Designing an antibody against a cyclophilin-like domain

The target is a cyclophilin TM1367-like domain-containing protein from a Thermoproteota archaeon: MLEGVGEYTIKMRTKSGTIKILLTRHLSPITVERLHKSVPLSGLTIKTKDLLYISVNLEGRLERPLRRLKKGQLAFSPANKSIIIALEDLDIDFPVTPLGEVIEGMEVLTSLGTGEKVVLFN

The starting antibody Fv, with heavy (HC) and light (LC) chains each numbered sequentially, is: VH: EVQLVESGGGLVQPGRSLRLSCTTSGFTFHYFYMSWFRQAPGKGLEWVGFIRTKSDGGTAEYAAFVKGRFTISRDDSRSIAYLQMTSLKPEDTAVYYCSRLQRLYKYSYYWGQGTLVTVSS VL: DILMTQTPLSLSVTPGQPASISCKSSQSLLSDDGRSKLYWYLQKPGQSPQLLIYEASYRVSGVPERFSGSGSGTDFTLKIRRVEAEDVGVYYCMQTLQLPNTFGQGTKVEIK

This is the structural model for those sequences.
């Protein structure tokens, strides 16, 4: 059953285009499965210099947490109730649950601002 | 589903050349690095090298003992990675595996079934 | 190069009994993200290697709970709480902290 099911490809629709995201189950099995089962999932952006936050109605906890992200990594922040995408390599002041990575469309994210609606979907 | 299938193995004489192919499907090939490993009969696993994505320069890294004789390359349009082996020695006799290497995490989760290379007179 | 040393190299276990495999590295595998870049693979007879534990202690999805990884820095352990027949094969530790990536020699686990 679980052999061969180790990852999911999902998309995020934005005003500037669609990006492709790889979710990797073994990074955080519980949270990755929960996210995958929750799509389509709408969110609102908050953009900083180094991070894109997507505020979402997703329950989750810290799972196998990291405090350093590389550009393109996708994670969940329980404290912020947000999916986050690293726009640069950085150390972060709060732990996050790793989920996967952006595999296409990073350039779309650079054009986004704060307060924009996005949709994660299959 | 992610699939990797090695091919091109066989019996070759010492000093000859052989090209192995790693044919892939089910994932966005151009985003991932591709690794080669080998295992001599009855022996342990050994890293051979990997090739970066074109976006990261398309360069390869090799283990010291195979550097200069082997070349790793990729064809993103066909989703195939290659291991070109030259000046083969009996010590190169092994099952060769390809694996997908995630660019950000640098470990191998998906492996092919392997292809046997036998270097013998 | 980082030398990886596994002990024992061979282990014969009665079904239902525990097994423990040690892996020691010649230098720390701890990365700047706080994780040890140490991986455990199982190669069952006639098969390709399969990943069991990533980054020292995290079970990959679908790996039974009887498998556990522990350790940090230079000393790592893989434990099988109750060995089953399907667990036979050769276990390898591998590091990816630096190139060349290197494996331990392998630990062959057999029943009885």
């Amino acid at each position: 059953m679980l052999e061969g099911v180790g990852e999911y490809t999902i998309k995020m629709r934005t005003k500037s285009g669609t990006i492709k995201i790889l979710l990797t189950r073994h990074l955080s099995p519980i949270t990755v499965e929960r996210l995958h089962k929750s799509v389509p999932l709408s969110g609102l952006t908050i953009k900083t210099k180094d991070l894109l936050y997507i505020s979402v109605n997703l329950e989750g906890r810290l799972e196998r947490p990291l405090r350093r992200l590389k550009k393109g990594q996708l994670a969940f922040s329980p404290a912020n109730k947000s999916i986050i995408i690293a726009l640069e390599d950085l150390d972060i002041d709060f732990p996050v649950t790793p989920l996967g990575e952006v595999i296409e469309g990073m350039e779309v994210l650079t054009s986004l601002g704060t307060g924009e609606k996005v949709v994660l979907f299959n | 589903e992610v699939q990797l299938v090695e091919s091109g193995g066989g019996l070759v004489q010492p000093g000859r050349s052989l090209r192995l192919s790693c044919t892939t499907s089910g994932f966005t090939f151009h985003y991932f690095y591709m690794s080669w490993f080998r295992q001599a009969p009855g022996k342990g696993l050994e890293w051979v090298g990997f090739i970066r994505t074109k976006s990261d320069g398309g360069t390869a890294e090799y283990a010291a003992f195979v550097k200069g004789r082997f070349t790793i390359s990729r064809d993103d349009s066909r989703s195939i990675a290659y291991l070109q082996m030259t000046s083969l020695k009996p010590e190169d006799t092994a099952v060769y595996y390809c694996s997908r290497l995630q660019r950000l995490y640098k470990y191998s989760y998906y492996w092919g079934q392997g292809t046997l290379v036998t270097v013998s007179s | 190069d980082i030398l990886m040393t596994q002990t024992p190299l061979s282990l014969s276990v009665t079904p239902g009994q525990p097994a423990s495999i040690s892996c020691k590295s010649s230098q720390s595998l701890l990365s700047d993200d706080g994780r040890s870049k140490l991986y455990w693979y199982l190669q069952k007879p006639g098969q390709s290697p399969q990943l069991l534990i990533y980054e020292a202690s995290y079970r990959v999805s679908g790996v039974p709970e009887r498998f556990s990884g522990s350790g940090s820095g230079t000393d790592f352990t893989l434990k099988i709480r109750r060995v089953e027949a399907e667990d036979v094969g050769v276990y390898y530790c591998m590091q990816t902290l630096q190139l060349p990536n290197t494996f331990g020699q392998g630990t062959k686990v057999e029943i009885k």

All structures and effects on binding described here come from computation, and none from experiment.

What happens when the starting design, our first reference, takes HC L104->K and LC R35->N? The mutant is a far poorer predicted binder. HC L104 rests against target G72, Q73 and E101, while LC R35 hydrogen-bonds to the backbone of target R64 and P65. The mutant cannot be placed reliably on the target, so neither change can be singled out.

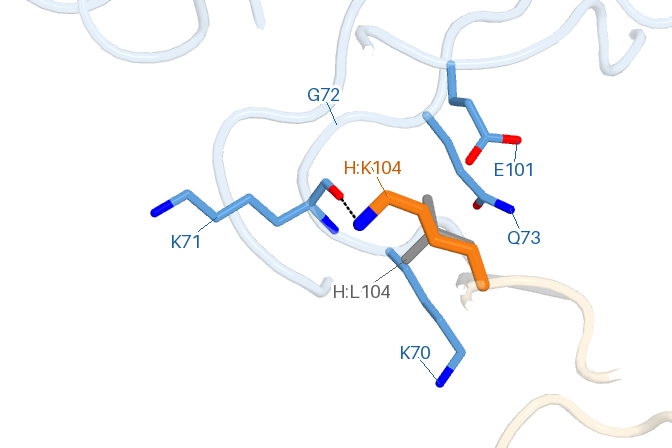
HC L104->K near target K70, G72, Q73 and E101, with the old side chain gray, the new one orange and target residues blue. Throughout, dashed lines are the polar contacts of just the one model drawn; the description keeps to bonds found in a majority of the models.

How does HC Y110->W fare? Predicted binding is essentially unchanged, and the reference stays. Tryptophan keeps tyrosine's contact with target E7 and adds a hydrogen bond to it, while LC R59 loses its backbone bond to target R64. Either aromatic ring seems acceptable here.

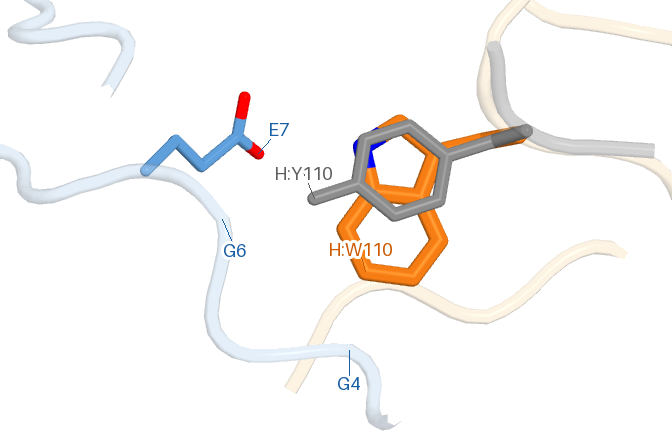
HC Y110->W beside target G4, G6 and E7.

What about HC T28->R with HC Y110->K? The pair comes out far behind in the prediction. The original residues touch target E104 and E7, respectively. Positive charges might seem natural partners for these glutamates, but the mutant has no dependable modelled position to show what happens.

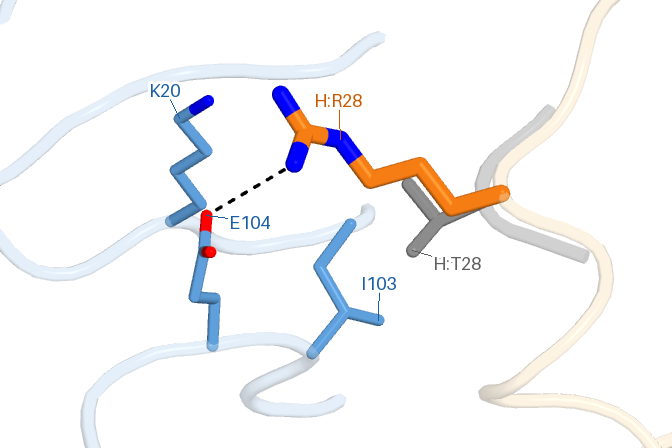
HC T28->R near target K20, I103 and E104.

What does LC S61->R do? It is predicted to impair binding. The serine lies against target R25. Arginine reaches target E3 and forms a salt bridge with E33, but also brings its positive charge close to R25. Repulsion, along with hydrogen bonds lost at LC Y54 and R59, may outweigh the gain.

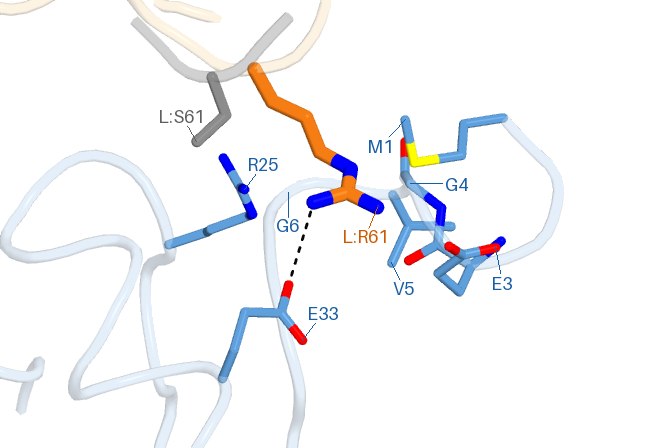
LC S61->R among target E3, R25 and E33.

Suppose we combine HC R100->N and HC Y107->S? The result is a much poorer predicted binder. In the reference, HC R100 forms a salt bridge with target E7, and HC Y107 both touches and hydrogen-bonds to target H26. The shorter replacements probably cannot reach these partners, though the mutant's placement is too uncertain to check.

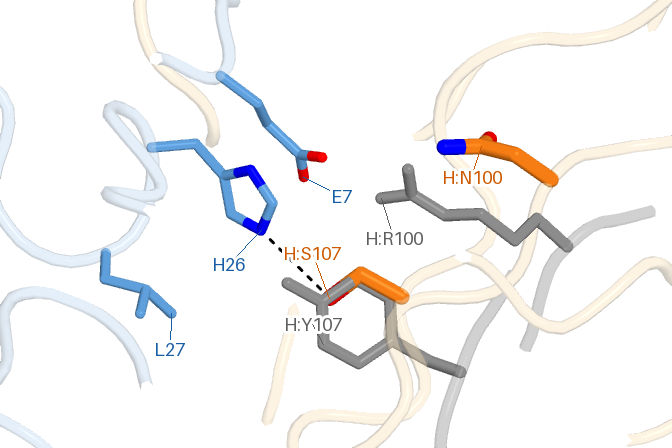
HC Y107->S and HC R100->N with target E7, H26 and L27.

Where does HC Y105->E lead? It comes out about level in the prediction and is not kept. The tyrosine, in CDR-H3, lies across target L27, Q73 and E101. Glutamate instead forms a salt bridge with target K70, apparently an even trade.

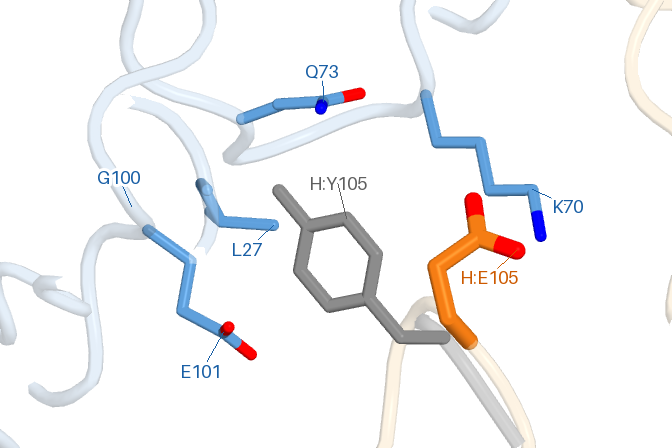
HC Y105->E near target L27, K70, Q73 and E101.

What is the effect of HC Q102->G? It is predicted to improve binding, and this mutant becomes the reference. Glutamine's hydrogen bond to target E101 disappears, and glycine makes no lasting contact. The contacts do not explain the gain; perhaps glycine's backbone freedom lets CDR-H3 settle more comfortably.

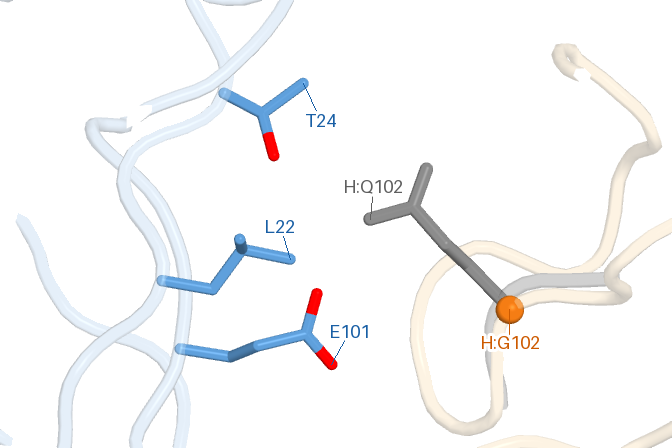
HC Q102->G near target L22, T24 and E101.

How do HC Y109->P and LC V60->I work together? They come out ahead in the prediction, and both are carried forward. Proline gives up tyrosine's contact with target H26 and only grazes V5, while the longer isoleucine keeps H26 and reaches V5 too. HC Y110 now meets target G4 and V5 and hydrogen-bonds to the V5 backbone. This closer hold on the target's N-terminal loop may outweigh the backbone bonds lost by LC R35 and Y54.

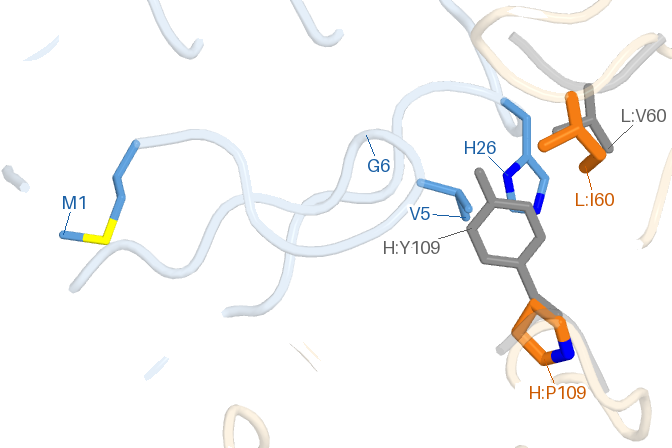
LC V60->I and HC Y109->P around target V5, G6 and H26.

What follows from HC F32->Y with LC S61->V? The mutant is a poorer predicted binder. Either ring at HC 32 just brushes target L22. LC S61 by now hydrogen-bonds to target R25 and the V5 backbone, whereas valine offers only nonpolar contact with V5, G6 and R25. HC Y110 also slips from target E7. As with arginine earlier, a side chain bulkier than serine may fit poorly, though this pair cannot establish that.

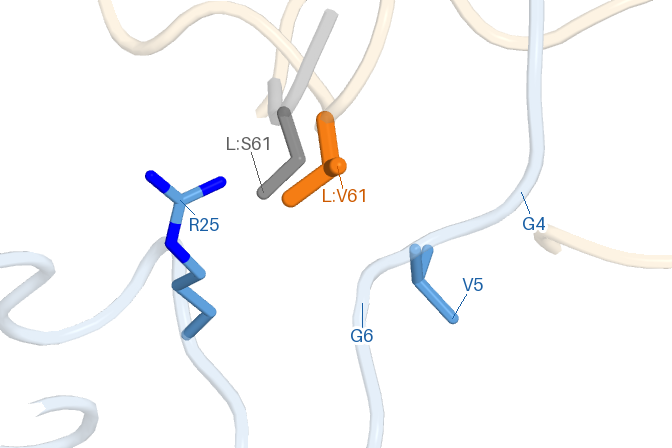
LC S61->V beside target V5, G6 and R25.

And if we try HC T53->S with HC S108->N? Together they are predicted to improve binding, giving a new reference. Neither position, in CDR-H2 and CDR-H3 respectively, holds a steady target contact before or after. Elsewhere, HC Y105 trades a hydrogen bond to target Q73 for one to the G100 backbone, LC R35 regains the target P65 backbone, and LC S61 loses its hydrogen bonds. The benefit is presumably indirect, through loop shape.

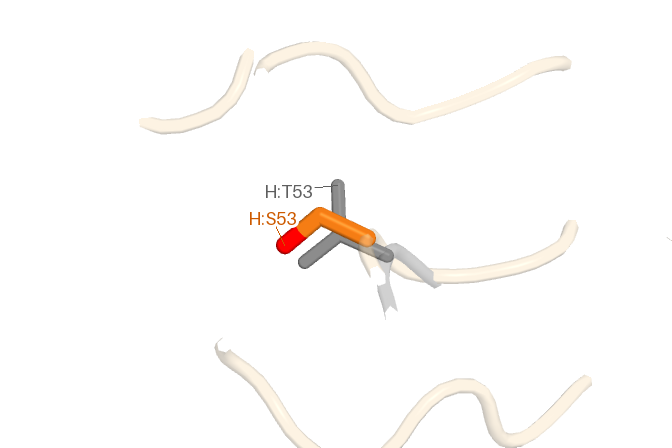
HC T53->S, with no target residue close enough to be drawn.

How does the design respond to HC Y110->N and LC Y54->N? It falls far behind in the prediction. HC Y110 covers target G4, V5 and E7 and hydrogen-bonds to the latter two; asparagine scarcely reaches V5. At LC 54, a framework position, asparagine hydrogen-bonds to target H26 but loses tyrosine's contact with L27. Small amides seem unable to supply the rings' broad surfaces.

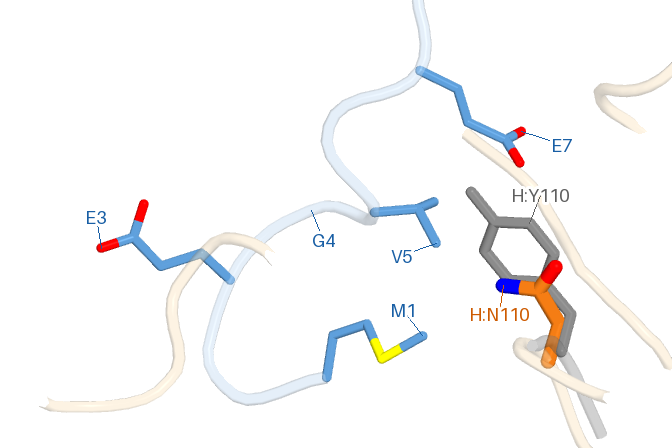
HC Y110->N near target G4, V5 and E7.

What comes of HC L104->N with HC P109->Y? This combination is predicted to impair binding. Leucine lies along target K70, G72 and Q73, with a backbone hydrogen bond to K70; asparagine keeps only Q73 and bonds to the K71 backbone instead. The restored tyrosine leaves target V5 for H26 and the G4 backbone, while HC Y110 loses its hydrogen bonds and LC I60 leaves V5. Either disruption could be responsible.

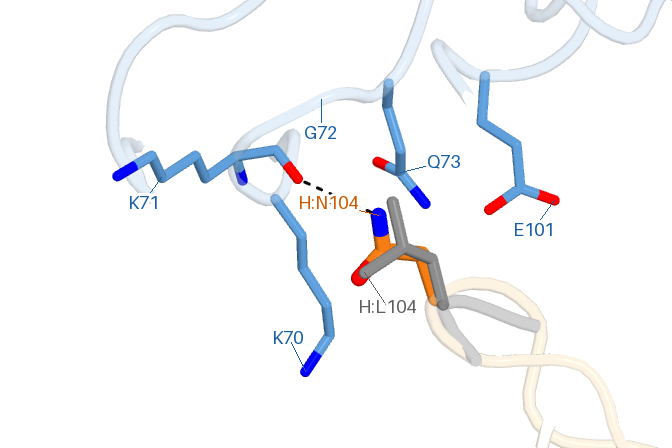
HC L104->N beside target K70, K71, G72 and Q73.

What does LC Y54->T do by itself? It comes out behind in the prediction. Like asparagine, threonine hydrogen-bonds to target H26 but misses L27. HC L104, Y105 and Y110 also lose bonds to the target backbone, suggesting that the tyrosine helps seat the wider interface.

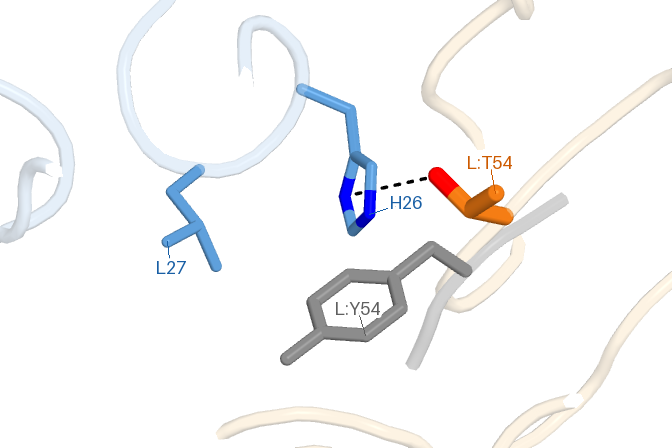
LC Y54->T next to target H26 and L27.

What about HC Y107->F? It is predicted to impair binding severely. The ring still rests against target H26, but without the hydroxyl its hydrogen bond is gone, and HC Y105 also lets go of the target G100 backbone. Since only the hydroxyl is removed, its bond to H26 looks like a key anchor.

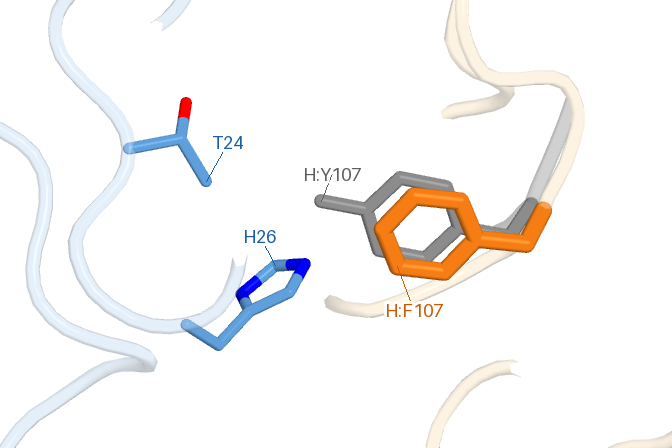
HC Y107->F beside target T24 and H26.

How do HC Y105->S and HC Y107->T fare? They make a far poorer predicted binder. Neither short side chain keeps a steady contact, so the tyrosines' hold on target H26, L27, Q73, G100 and E101 is lost. Threonine has a hydroxyl, but apparently lacks the reach to deliver it to H26.

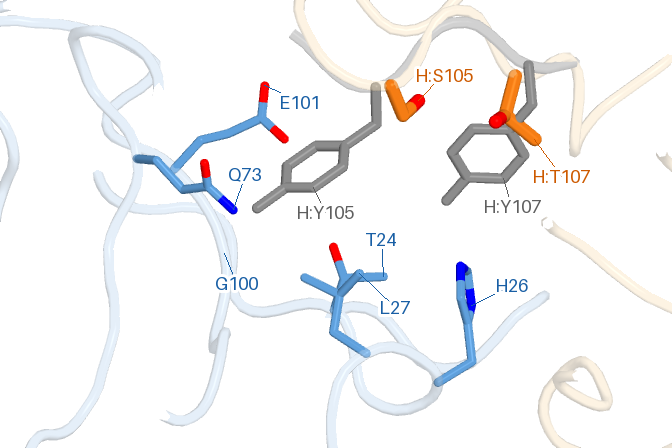
HC Y105->S and HC Y107->T near target H26, L27, Q73, G100 and E101.

What happens with LC D33->E and LC Y54->L? The pair comes out behind in the prediction. Aspartate's faint contact with target L66 vanishes with glutamate. Leucine touches target H26 but misses L27, and HC L104 loses its hold on target K70 and G72. All three replacements of LC Y54 fall short of L27, which suggests that the ring's span matters.

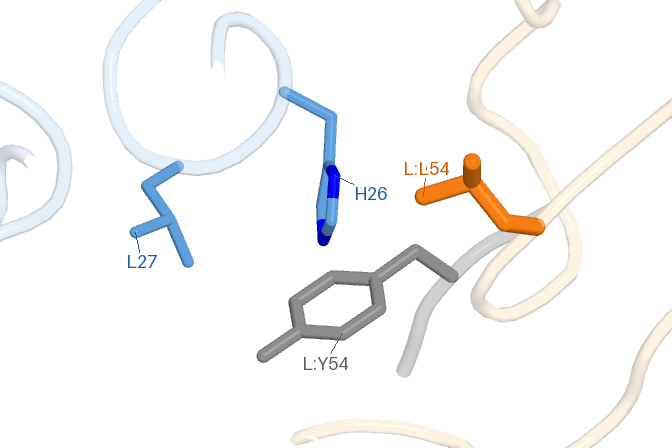
LC Y54->L next to target H26 and L27.

Where do HC T28->S and HC Y31->F take the design? They are predicted to impair binding greatly. In CDR-H1, serine replaces threonine's contact with target E104 by a hydrogen bond. Phenylalanine stays against target E101 and I103 but cannot hydrogen-bond to E101 as tyrosine does, and several other contacts rearrange. The missing hydroxyl is a plausible cause, although it is not tested alone.

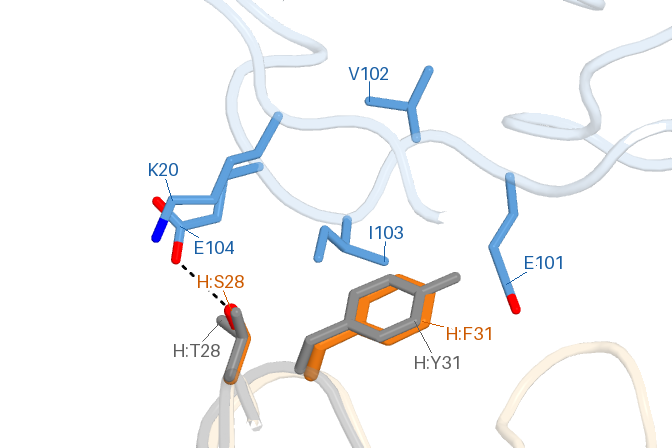
HC Y31->F and HC T28->S near target E101, I103 and E104.

The best design overall carries HC T53->S, Q102->G, S108->N and Y109->P, plus LC V60->I. It is a far better predicted binder than the start, with a confidently modelled interface: VH: EVQLVESGGGLVQPGRSLRLSCTTSGFTFHYFYMSWFRQAPGKGLEWVGFIRSKSDGGTAEYAAFVKGRFTISRDDSRSIAYLQMTSLKPEDTAVYYCSRLGRLYKYNPYWGQGTLVTVSS VL: DILMTQTPLSLSVTPGQPASISCKSSQSLLSDDGRSKLYWYLQKPGQSPQLLIYEASYRISGVPERFSGSGSGTDFTLKIRRVEAEDVGVYYCMQTLQLPNTFGQGTKVEIK

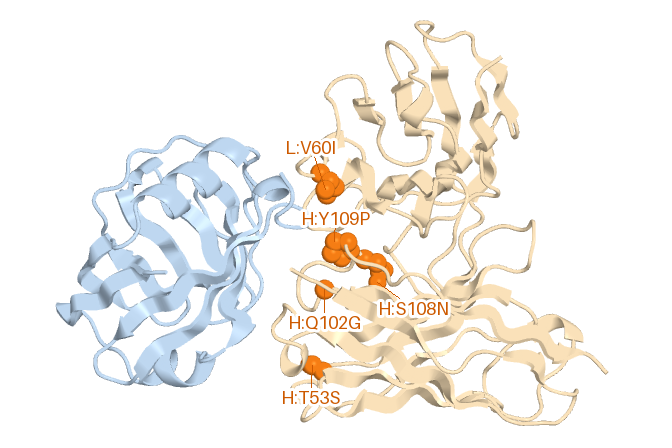
The final complex, with the target pale blue, the binder pale orange and side chains that differ from the start as orange spheres.

So what does this target want? The predictions favor large aromatic side chains, often with a hydrogen-bond donor. The clearest cases are tyrosine at HC 107, bonding to target H26, and tyrosine at LC 54, spanning target H26 and L27. With less direct evidence, they favor HC Y31 against target E101, HC L104 along target K70 to Q73, and an aromatic HC 110 beside target E7. Salt bridges from HC R100 to target E7 and LC D32 to target R68, and the backbone bonds made by LC R35, round out the modelled interface.

The predictions also favor glycine at HC 102, the pairing of HC P109 and LC I60 around target V5, and HC S53 together with N108. HC 105 accepts glutamate as well as tyrosine, at least in the starting design. They argue against shrinking the anchoring rings, removing the HC Y107 hydroxyl, or placing a positive charge beside target R25.